# Editing a minibinder against a CpXC domain-containing protein

The binder covered a broad surface of helices and strands on a CpXC domain-containing protein from *Eremococcus coleocola*. Its first helix lay against a leucine-rich helical patch, the following loop paired with a target strand, and its third helix crossed mixed polar and nonpolar ground.

Target sequence, possibly a single domain: MSKNIELRCPVCDHPSQQELETYINTRENSQAVADLKNNKLFLFECDQCGAKRQLESQFVYHNPDKNYMLINYPGLYQNQEQALARGQVILKEKISDPRSYQLRLVPSLAYLVEKIQIFEDDLDDRIVEIVKLLTDGLLAKEKQDAQVQGRFFYKQGDQRKILYLLSDDQVLVDFNQSLMDFAIDKFKKATTATVKGQWQVIDQAYAEQLLSK

Starting minibinder, 73 residues: QPKSPPERALALVEELVENDSGANVEIELEYVDIEEMVAIEDDEIEEDNKYLNLELKQAYYKKYGFKKLKSSQ

Modelled complex:
Amino acid sequence: MSKNIELRCPVCDHPSQQELETYINTRENSQAVADLKNNKLFLFECDQCGAKRQLESQFVYHNPDKNYMLINYPGLYQNQEQALARGQVILKEKISDPRSYQLRLVPSLAYLVEKIQIFEDDLDDRIVEIVKLLTDGLLAKEKQDAQVQGRFFYKQGDQRKILYLLSDDQVLVDFNQSLMDFAIDKFKKATTATVKGQWQVIDQAYAEQLLSK
Amino acid sequence: QPKSPPERALALVEELVENDSGANVEIELEYVDIEEMVAIEDDEIEEDNKYLNLELKQAYYKKYGFKKLKSSQ
């Protein structure tokens, strides 16, 4: 499902029509999934001057085969009530049994792509956020002046990694199995699921809150 | 003073190491050349690297915008 919008080129001001996906069901639209992976769905390219821009657009990613749904919601942290309300409308329209679903709100395409990889690897993204936070401690020991601007789960074939965006560098670090096993055991109570069927924001702040207890 | 989130994270890693002598929590940094990676054409990226390349492009555009992108030679 998609919408048609008019965009003006930020370089040459040429108007154009852009079709943007608003709902992707992975069972019904494998081409949209491929286009997402190939950076085709949300890339603006001006027909006149060739300027390129990445578009941040609200859309839904629904995998009914693995029972998860993601909403990419730009401005999420400033508009959480609106995002939750949008999520409830989508549940009523698209899912007959929401209690079997993991439901996530994310603020940008990069975090949406991260969640896809986590859920496709059959991992608990709550545990993944905890491992990312634990890994920050190890990174700080190895690179004392590191200023972390972002951290993302990444799967390269069968290898699990964390992409760290630092102030001047980008590094990959192995996703440590011992940290994951520890996190599962240590935070078992906090991550025992009664949260299926509820929209959640599972991010760094979620993991920090668990560690503060 | 209560411990900060990073200090609590490190304390938990230390607890793991003390309780499991076989645990390996050492990390190695693999540096990424982001300018080289974002210069690869989208249809030339290997399947296993497509999500990594997309994440790197998002990070690059957010940090630098398009003003540091150069035409390839």
């Amino acid at each position: 499902m998609s919408k048609n919008i008019e965009l003006r080129c930020p370089v040459c001001d040429h108007p154009s029509q852009q079709e943007l996906e608003t709902y992707i069901n992975t069972r019904e639209n494998s081409q949209a999934v491929a286009d997402l992976k190939n950076n085709k769905l949300f890339l603006f390219e001006c027909d006149q001057c060739g300027a390129k821009r990445q578009l941040e657009s609200q859309f839904v990613y629904h995998n009914p085969d693995k029972n998860y749904m993601l909403i990419n919601y730009p401005g999420l942290y400033q508009n959480q009530e609106q995002a939750l309300a949008r999520g409830q409308v989508i549940l009523k329209e698209k899912i007959s049994d929401p209690r079997s679903y993991q439901l996530r709100l994310v603020p940008s395409l990069a975090y949406l792509v991260e969640k896809i990889q986590i859920f496709e690897d059959d991992l608990d993204d709550r545990i993944v956020e905890i491992v990312k936070l634990l890994t920050d401690g190890l990174l700080a020991k190895e690179k004392q002046d590191a200023q972390v601007q972002g951290r993302f789960f990444y799967k390269q074939g069968d290898q699990r990694k964390i992409l760290y965006l630092l102030s001047d560098d980008q590094v990959l670090v192995d996703f440590n199995q011992s940290l994951m096993d520890f996190a599962i055991d240590k935070f078992k109570k906090a991550t025992t699921a009664t949260v299926k069927g509820q929209w959640q924001v599972i991010d760094q702040a979620y993991a920090e809150q668990l560690l503060s207890k | 003073q209560p411990k900060s989130p990073p200090e609590r994270a490190l304390a938990l890693v230390e607890e793991l190491v003390e309780n499991d002598s076989g645990a390996n929590v050492e990390i190695e940094l693999e540096y990424v050349d982001i300018e080289e990676m974002v210069a690869i054409e989208d249809d030339e990226i290997e399947e296993d690297n497509k999500y990594l390349n997309l994440e790197l492009k998002q990070a690059y555009y957010k940090k630098y915008g398009f003003k540091k992108l150069k035409s390839s030679q």

All structures and effects on binding were computed, and none was tested experimentally. Each trial edited the best design so far, called the template.

## 1. Val25Ile and Leu56Val

Binder Val25, in a loop, touched target Leu138, while Leu56, in helix 3, met target Leu163. The predicted consequence for complex formation was a large loss. The variant could not be placed reliably, so contacts could not show which edit mattered.

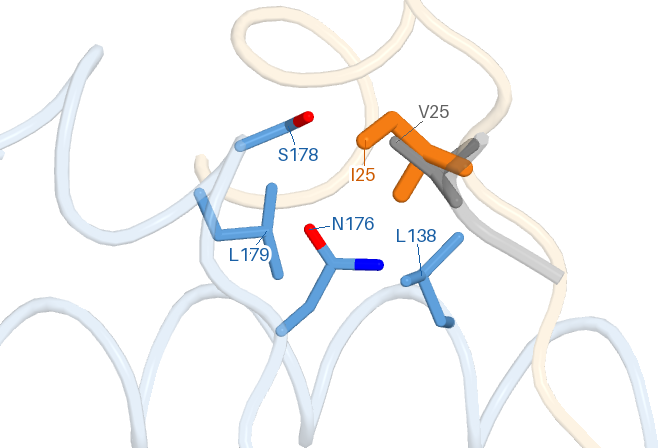
Val25Ile beside target Leu138, Asn176, Ser178 and Leu179, with the old side chain gray, the new one orange and target residues blue. Throughout, dashed lines are the polar contacts of just the one model drawn; the text counts only contacts that most of the models share.

## 2. Leu56Gly

This edit removed the binder side chain resting on target Leu163. The result: a far worse predicted binder. Gly56 made no lasting contact, the pose shifted, and binder Glu47 and Lys50 lost links to target Lys37 and Asn38. Glycine probably sacrificed both packing and helix stability.

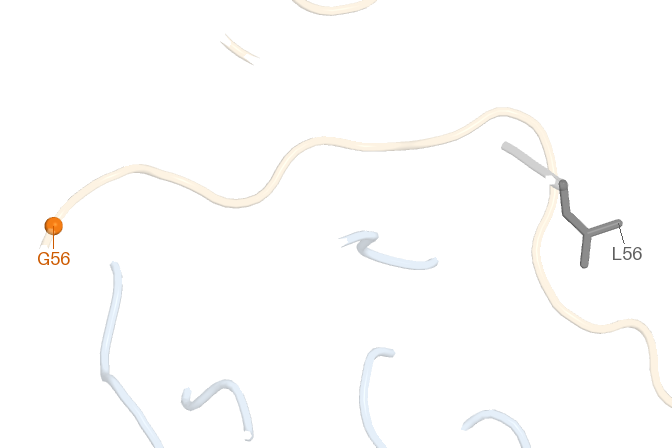
Leu56Gly, with the old binder overlaid on the new pose and no target residue near enough to draw.

## 3. Leu16Ser and Phe66Tyr

Binder Leu16, in helix 1, lay against target Ser178, Leu179 and Phe182, and loop residue Phe66 against target Lys52 and Arg53. The change was predicted to hurt binding severely. No dependable pose emerged. Serine may have suited the nonpolar patch poorly, but the edits were not separated.

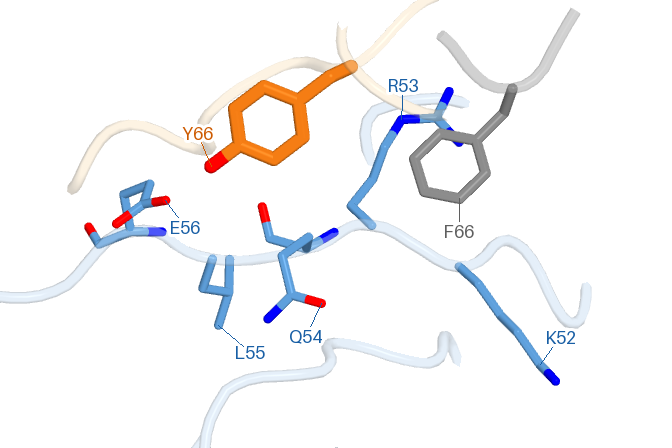
Phe66Tyr, overlaid on the template's pose, with target Lys52, Arg53 and Gln54.

## 4. Glu47Asp

Binder loop residue Glu47 formed a salt bridge with target Lys37. With aspartate there, predicted binding worsened. Asp47 had no steady partner, and the binder shifted, its Asn49 reaching target Tyr154 and Lys155. The charge was unchanged, so the shorter side chain probably lacked the necessary reach.

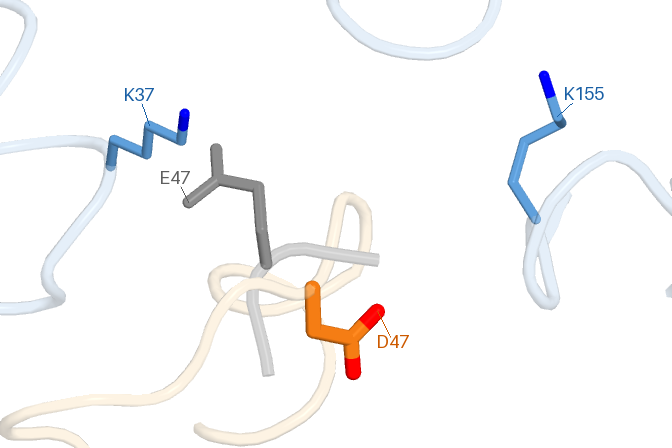
Glu47Asp with target Lys37 and Lys155.

## 5. Lys50Gln

Binder Lys50, in helix 3, touched target Lys37 and Asn38, hydrogen-bonding to the latter. For complex formation, the computed consequence was a loss. Gln50 still touched Asn38 but without the hydrogen bond, and binder Glu47 lost its salt bridge. Lysine may have helped organize this polar cluster.

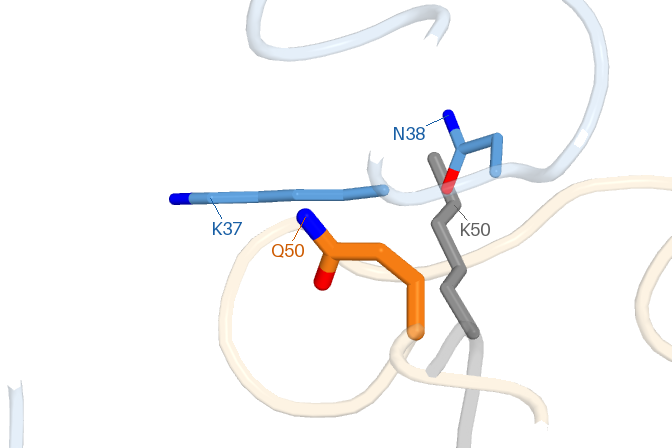
Lys50Gln with target Lys37 and Asn38.

## 6. Ala23Glu and Phe66Gln

In the binder's loops, Ala23 grazed target Ser178 and Phe66 rested on target Lys52 and Arg53. Together, the edits gave a far worse predicted binder. Its placement was uncertain, leaving both the added charge and the lost ring as possible causes.

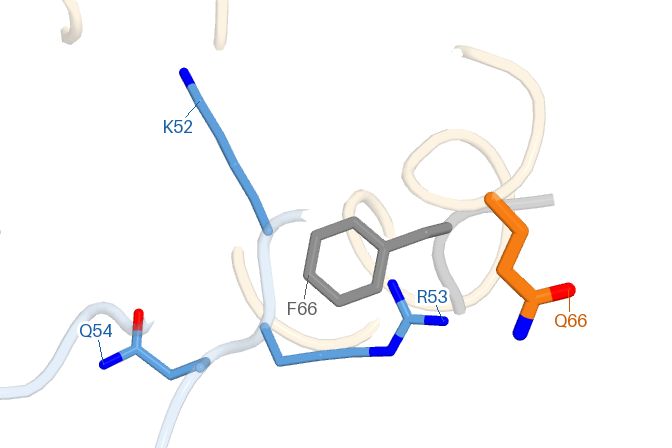
Phe66Gln, overlaid on the template's pose, with target Lys52, Arg53 and Gln54.

## 7. Leu29Arg

Binder Leu29 touched target Leu139, just before the loop paired with the target strand. The Leu29Arg change was predicted to hurt binding greatly. No reliable pose was found, but a charged group was plausibly a poor match for this hydrophobic contact.

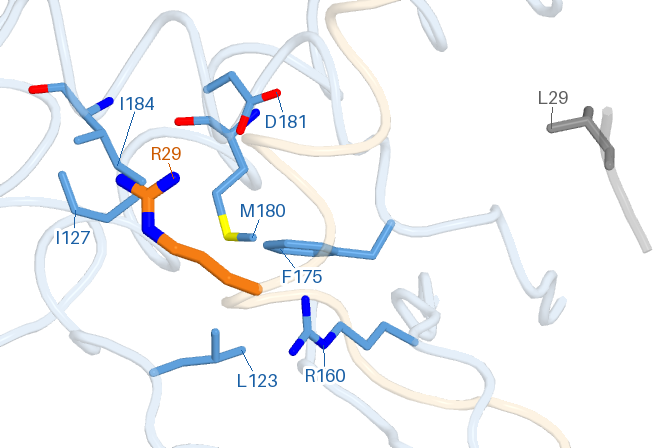
Leu29Arg, overlaid on the template's pose, with target residues including Leu123, Ile127, Arg160 and Phe175.

## 8. Leu10Pro and Phe66Leu

Binder Leu10, in helix 1, contacted target Lys141, and Phe66 contacted target Lys52 and Arg53. With both replaced, modelled binding worsened sharply. The complex had no trustworthy arrangement. Proline lacks the backbone hydrogen that helices use and may have distorted helix 1, though Phe66Leu could have contributed.

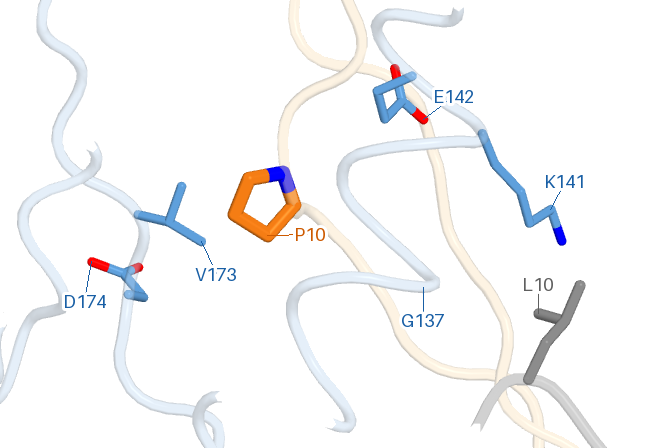
Leu10Pro, overlaid on the template's pose, with target Gly137, Lys141 and Glu142.

## 9. Leu56Met

Here a longer, flexible side chain replaced the binder leucine facing target Leu163. The predicted consequence for the complex was a large loss. Met56 kept that contact and added target Phe152 and Leu165, yet binder Glu47 and Lys50 let go of target Lys37. Glycine had broken those links too, suggesting that leucine's particular shape helped seat helix 3.

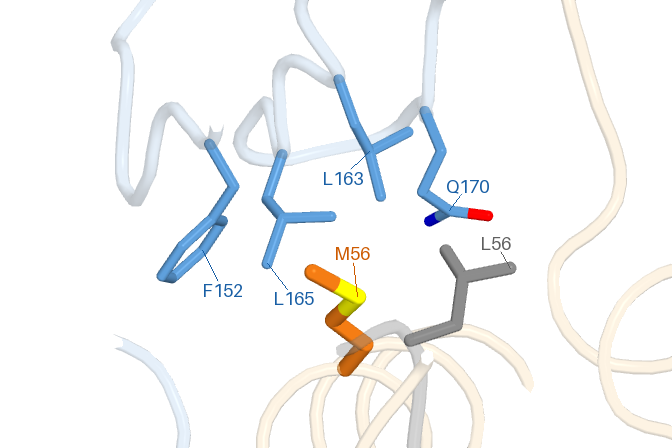
Leu56Met with target Phe152, Leu163, Leu165 and Gln170.

## 10. Gln58Phe

Binder Gln58, in helix 3, hydrogen-bonded to target Gln54 and lay against it, Leu109 and Ala110. Gln58Phe gave a better predicted binder and became the template. The ring gave up the hydrogen bond but kept those neighbours and reached target Val113, while binder Tyr51 gained target Tyr154. Covering this largely nonpolar patch apparently outweighed the polar bond.

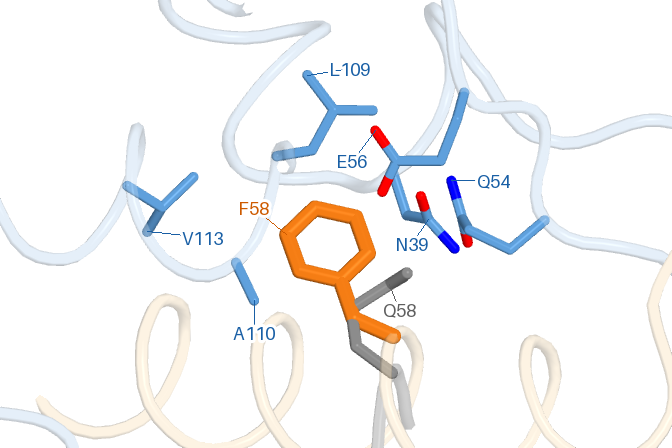
Gln58Phe with target Gln54, Leu109, Ala110 and Val113.

## 11. Ala9Pro and Leu69Ile

Binder Ala9, in helix 1, sat against target Leu134, whereas loop residue Leu69 had no persistent contact. The change was predicted to hurt binding badly. No pose could be trusted. Helix disruption by proline was a likely cause, though it was not tested alone.

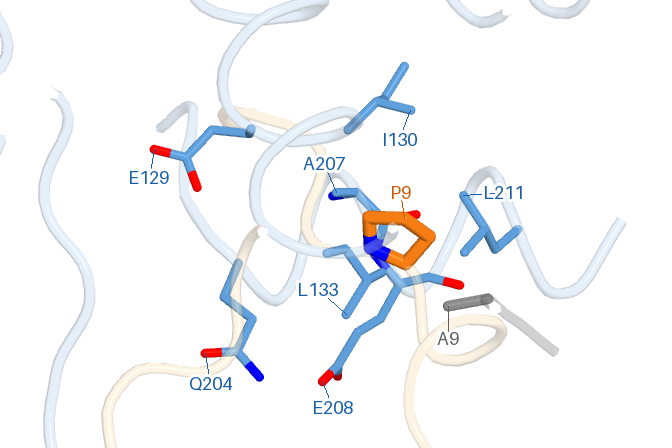
Ala9Pro, overlaid on the template's pose, with target residues including Ile130, Leu133 and Leu211.

## 12. Asp48Met and Phe58Leu

The backbone of binder loop residue Asp48 hydrogen-bonded to target Tyr154, and Phe58 covered target Gln54, Leu109, Ala110 and Val113. For this pair, predicted binding worsened greatly. In a shifted pose, Met48 met target Lys37 and Val113, while Leu58 held no steady contact. Leucine may have been too small, or methionine may have drawn the binder out of position.

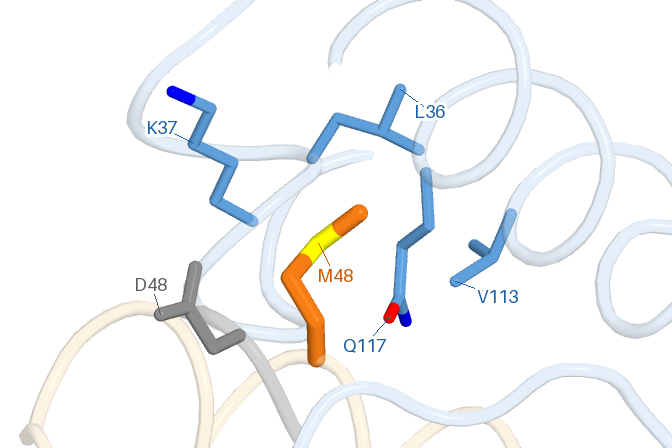
Asp48Met, with the old binder overlaid on the new pose, near target Leu36, Lys37, Val113 and Gln117.

## 13. Arg8His and Ile27His

Binder Arg8, in helix 1, touched target Ser212, and loop residue Ile27 nestled against target Leu138, Leu139 and Glu142. The computed consequence for complex formation was a large loss. No dependable pose explained it, although a polar histidine may have fitted poorly beside those leucines.

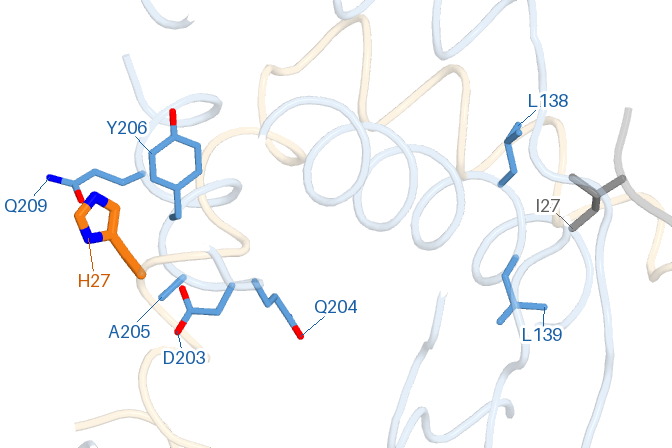
Ile27His, overlaid on the template's pose, with target residues including Leu138, Leu139 and Tyr206.

## 14. Leu16Asn

Binder Leu16 rested on target Ser178, Leu179 and Phe182. Leu16Asn gave a far worse predicted binder, with no reliable placement. This single edit suggested that the site preferred a hydrophobic side chain, consistent with the earlier serine variant.

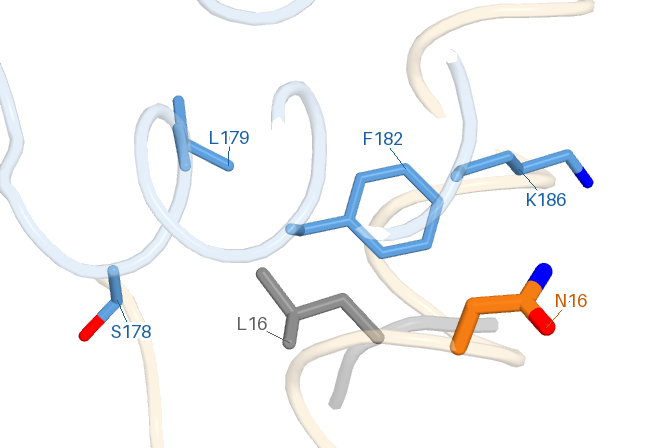
Leu16Asn with target Ser178, Leu179, Phe182 and Lys186.

## 15. Pro6Thr and Tyr51Trp

Binder Pro6, in helix 1, brushed target Gly137, while Tyr51, in helix 3, contacted target Lys37, Val113, Gln117 and Tyr154. The change was predicted to help binding, and both edits joined the template. Thr6 only skimmed target Asp136, Gly137 and Ala140. Trp51 settled among target Val33, Leu36, Lys37, Tyr61, Ile116 and Gln117, and binder Asp42 gained a hydrogen bond to target Asn39. The larger ring probably filled this mostly hydrophobic site better, but neither edit was isolated.

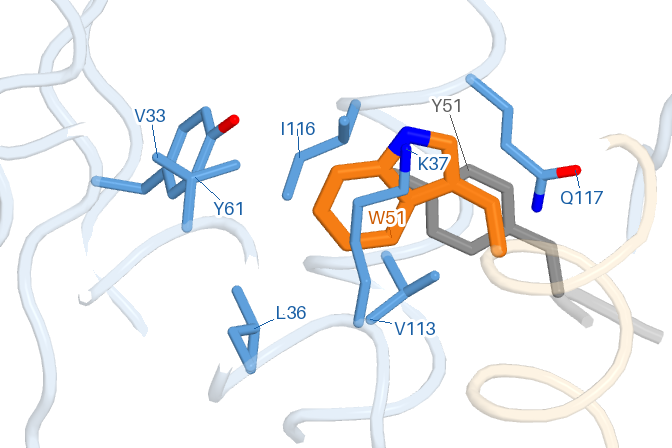
Tyr51Trp with target Val33, Leu36, Lys37, Tyr61, Ile116 and Gln117.

## 16. Leu16Asn and Phe66Tyr

In the new template, binder Leu16 touched target Phe182, and Phe66 touched target Arg53. With these edits, predicted binding worsened. Tyr66 reached target Leu43, Lys52 and Arg53, but Asn16 made no lasting contact. Binder Leu12 also left target Leu134, and binder Glu15 lost its salt bridge to target Lys186, although Glu14 gained one to target Lys141. As in trial 14, a polar residue at binder position 16 was the likely liability.

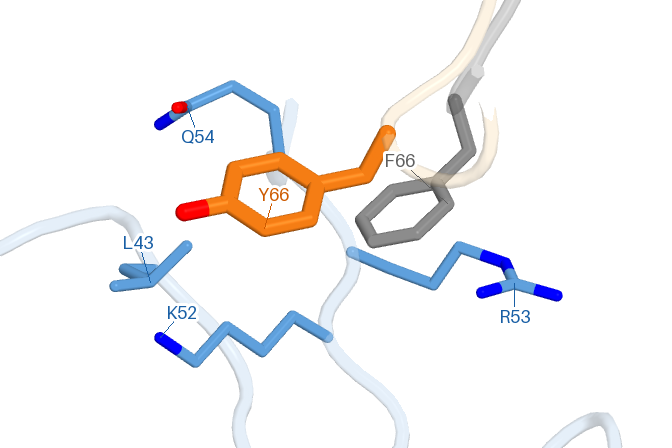
Phe66Tyr with target Leu43, Lys52, Arg53 and Gln54.

## What the target wanted from a binder

The best design came from trial 15 and carried Pro6Thr, Tyr51Trp and Gln58Phe. Its predicted binding was far better than the starting design's, and its interface was modelled with confidence.

Final sequence: QPKSPTERALALVEELVENDSGANVEIELEYVDIEEMVAIEDDEIEEDNKWLNLELKFAYYKKYGFKKLKSSQ

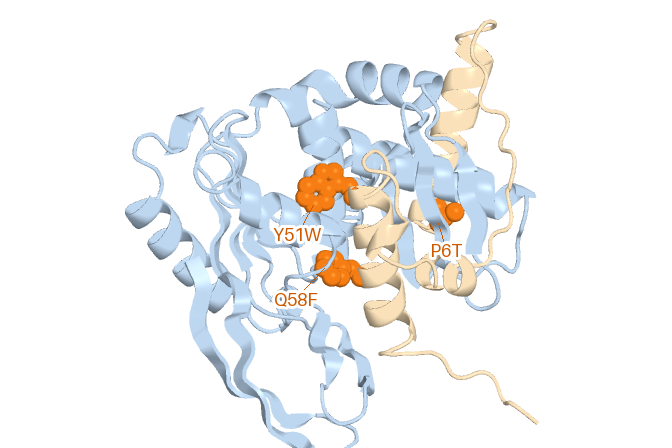
The final complex, with the target pale blue, the binder pale orange and side chains changed from the start as orange spheres.

The predictions favored large aromatic side chains on binder helix 3: phenylalanine at 58 over target Leu109, Ala110 and Val113, and tryptophan at 51, tested only alongside Thr6, near target Leu36 and Ile116. They favored keeping leucine at binder positions 16, 29 and 56 and, less certainly, isoleucine at 27. Binder Glu47 and Lys50 supplied the preferred long, charged side chains opposite target Lys37 and Asn38. Backbone pairing of binder Glu30 and Val32 with target Leu172 and Gln170 persisted, though those positions were never edited.

The predictions argued against polar replacements for the hydrophobic anchors, shortening Glu47, glycine or methionine at binder position 56, and probably proline within helix 1. Extra local contacts did not ensure better predicted binding when links elsewhere were lost.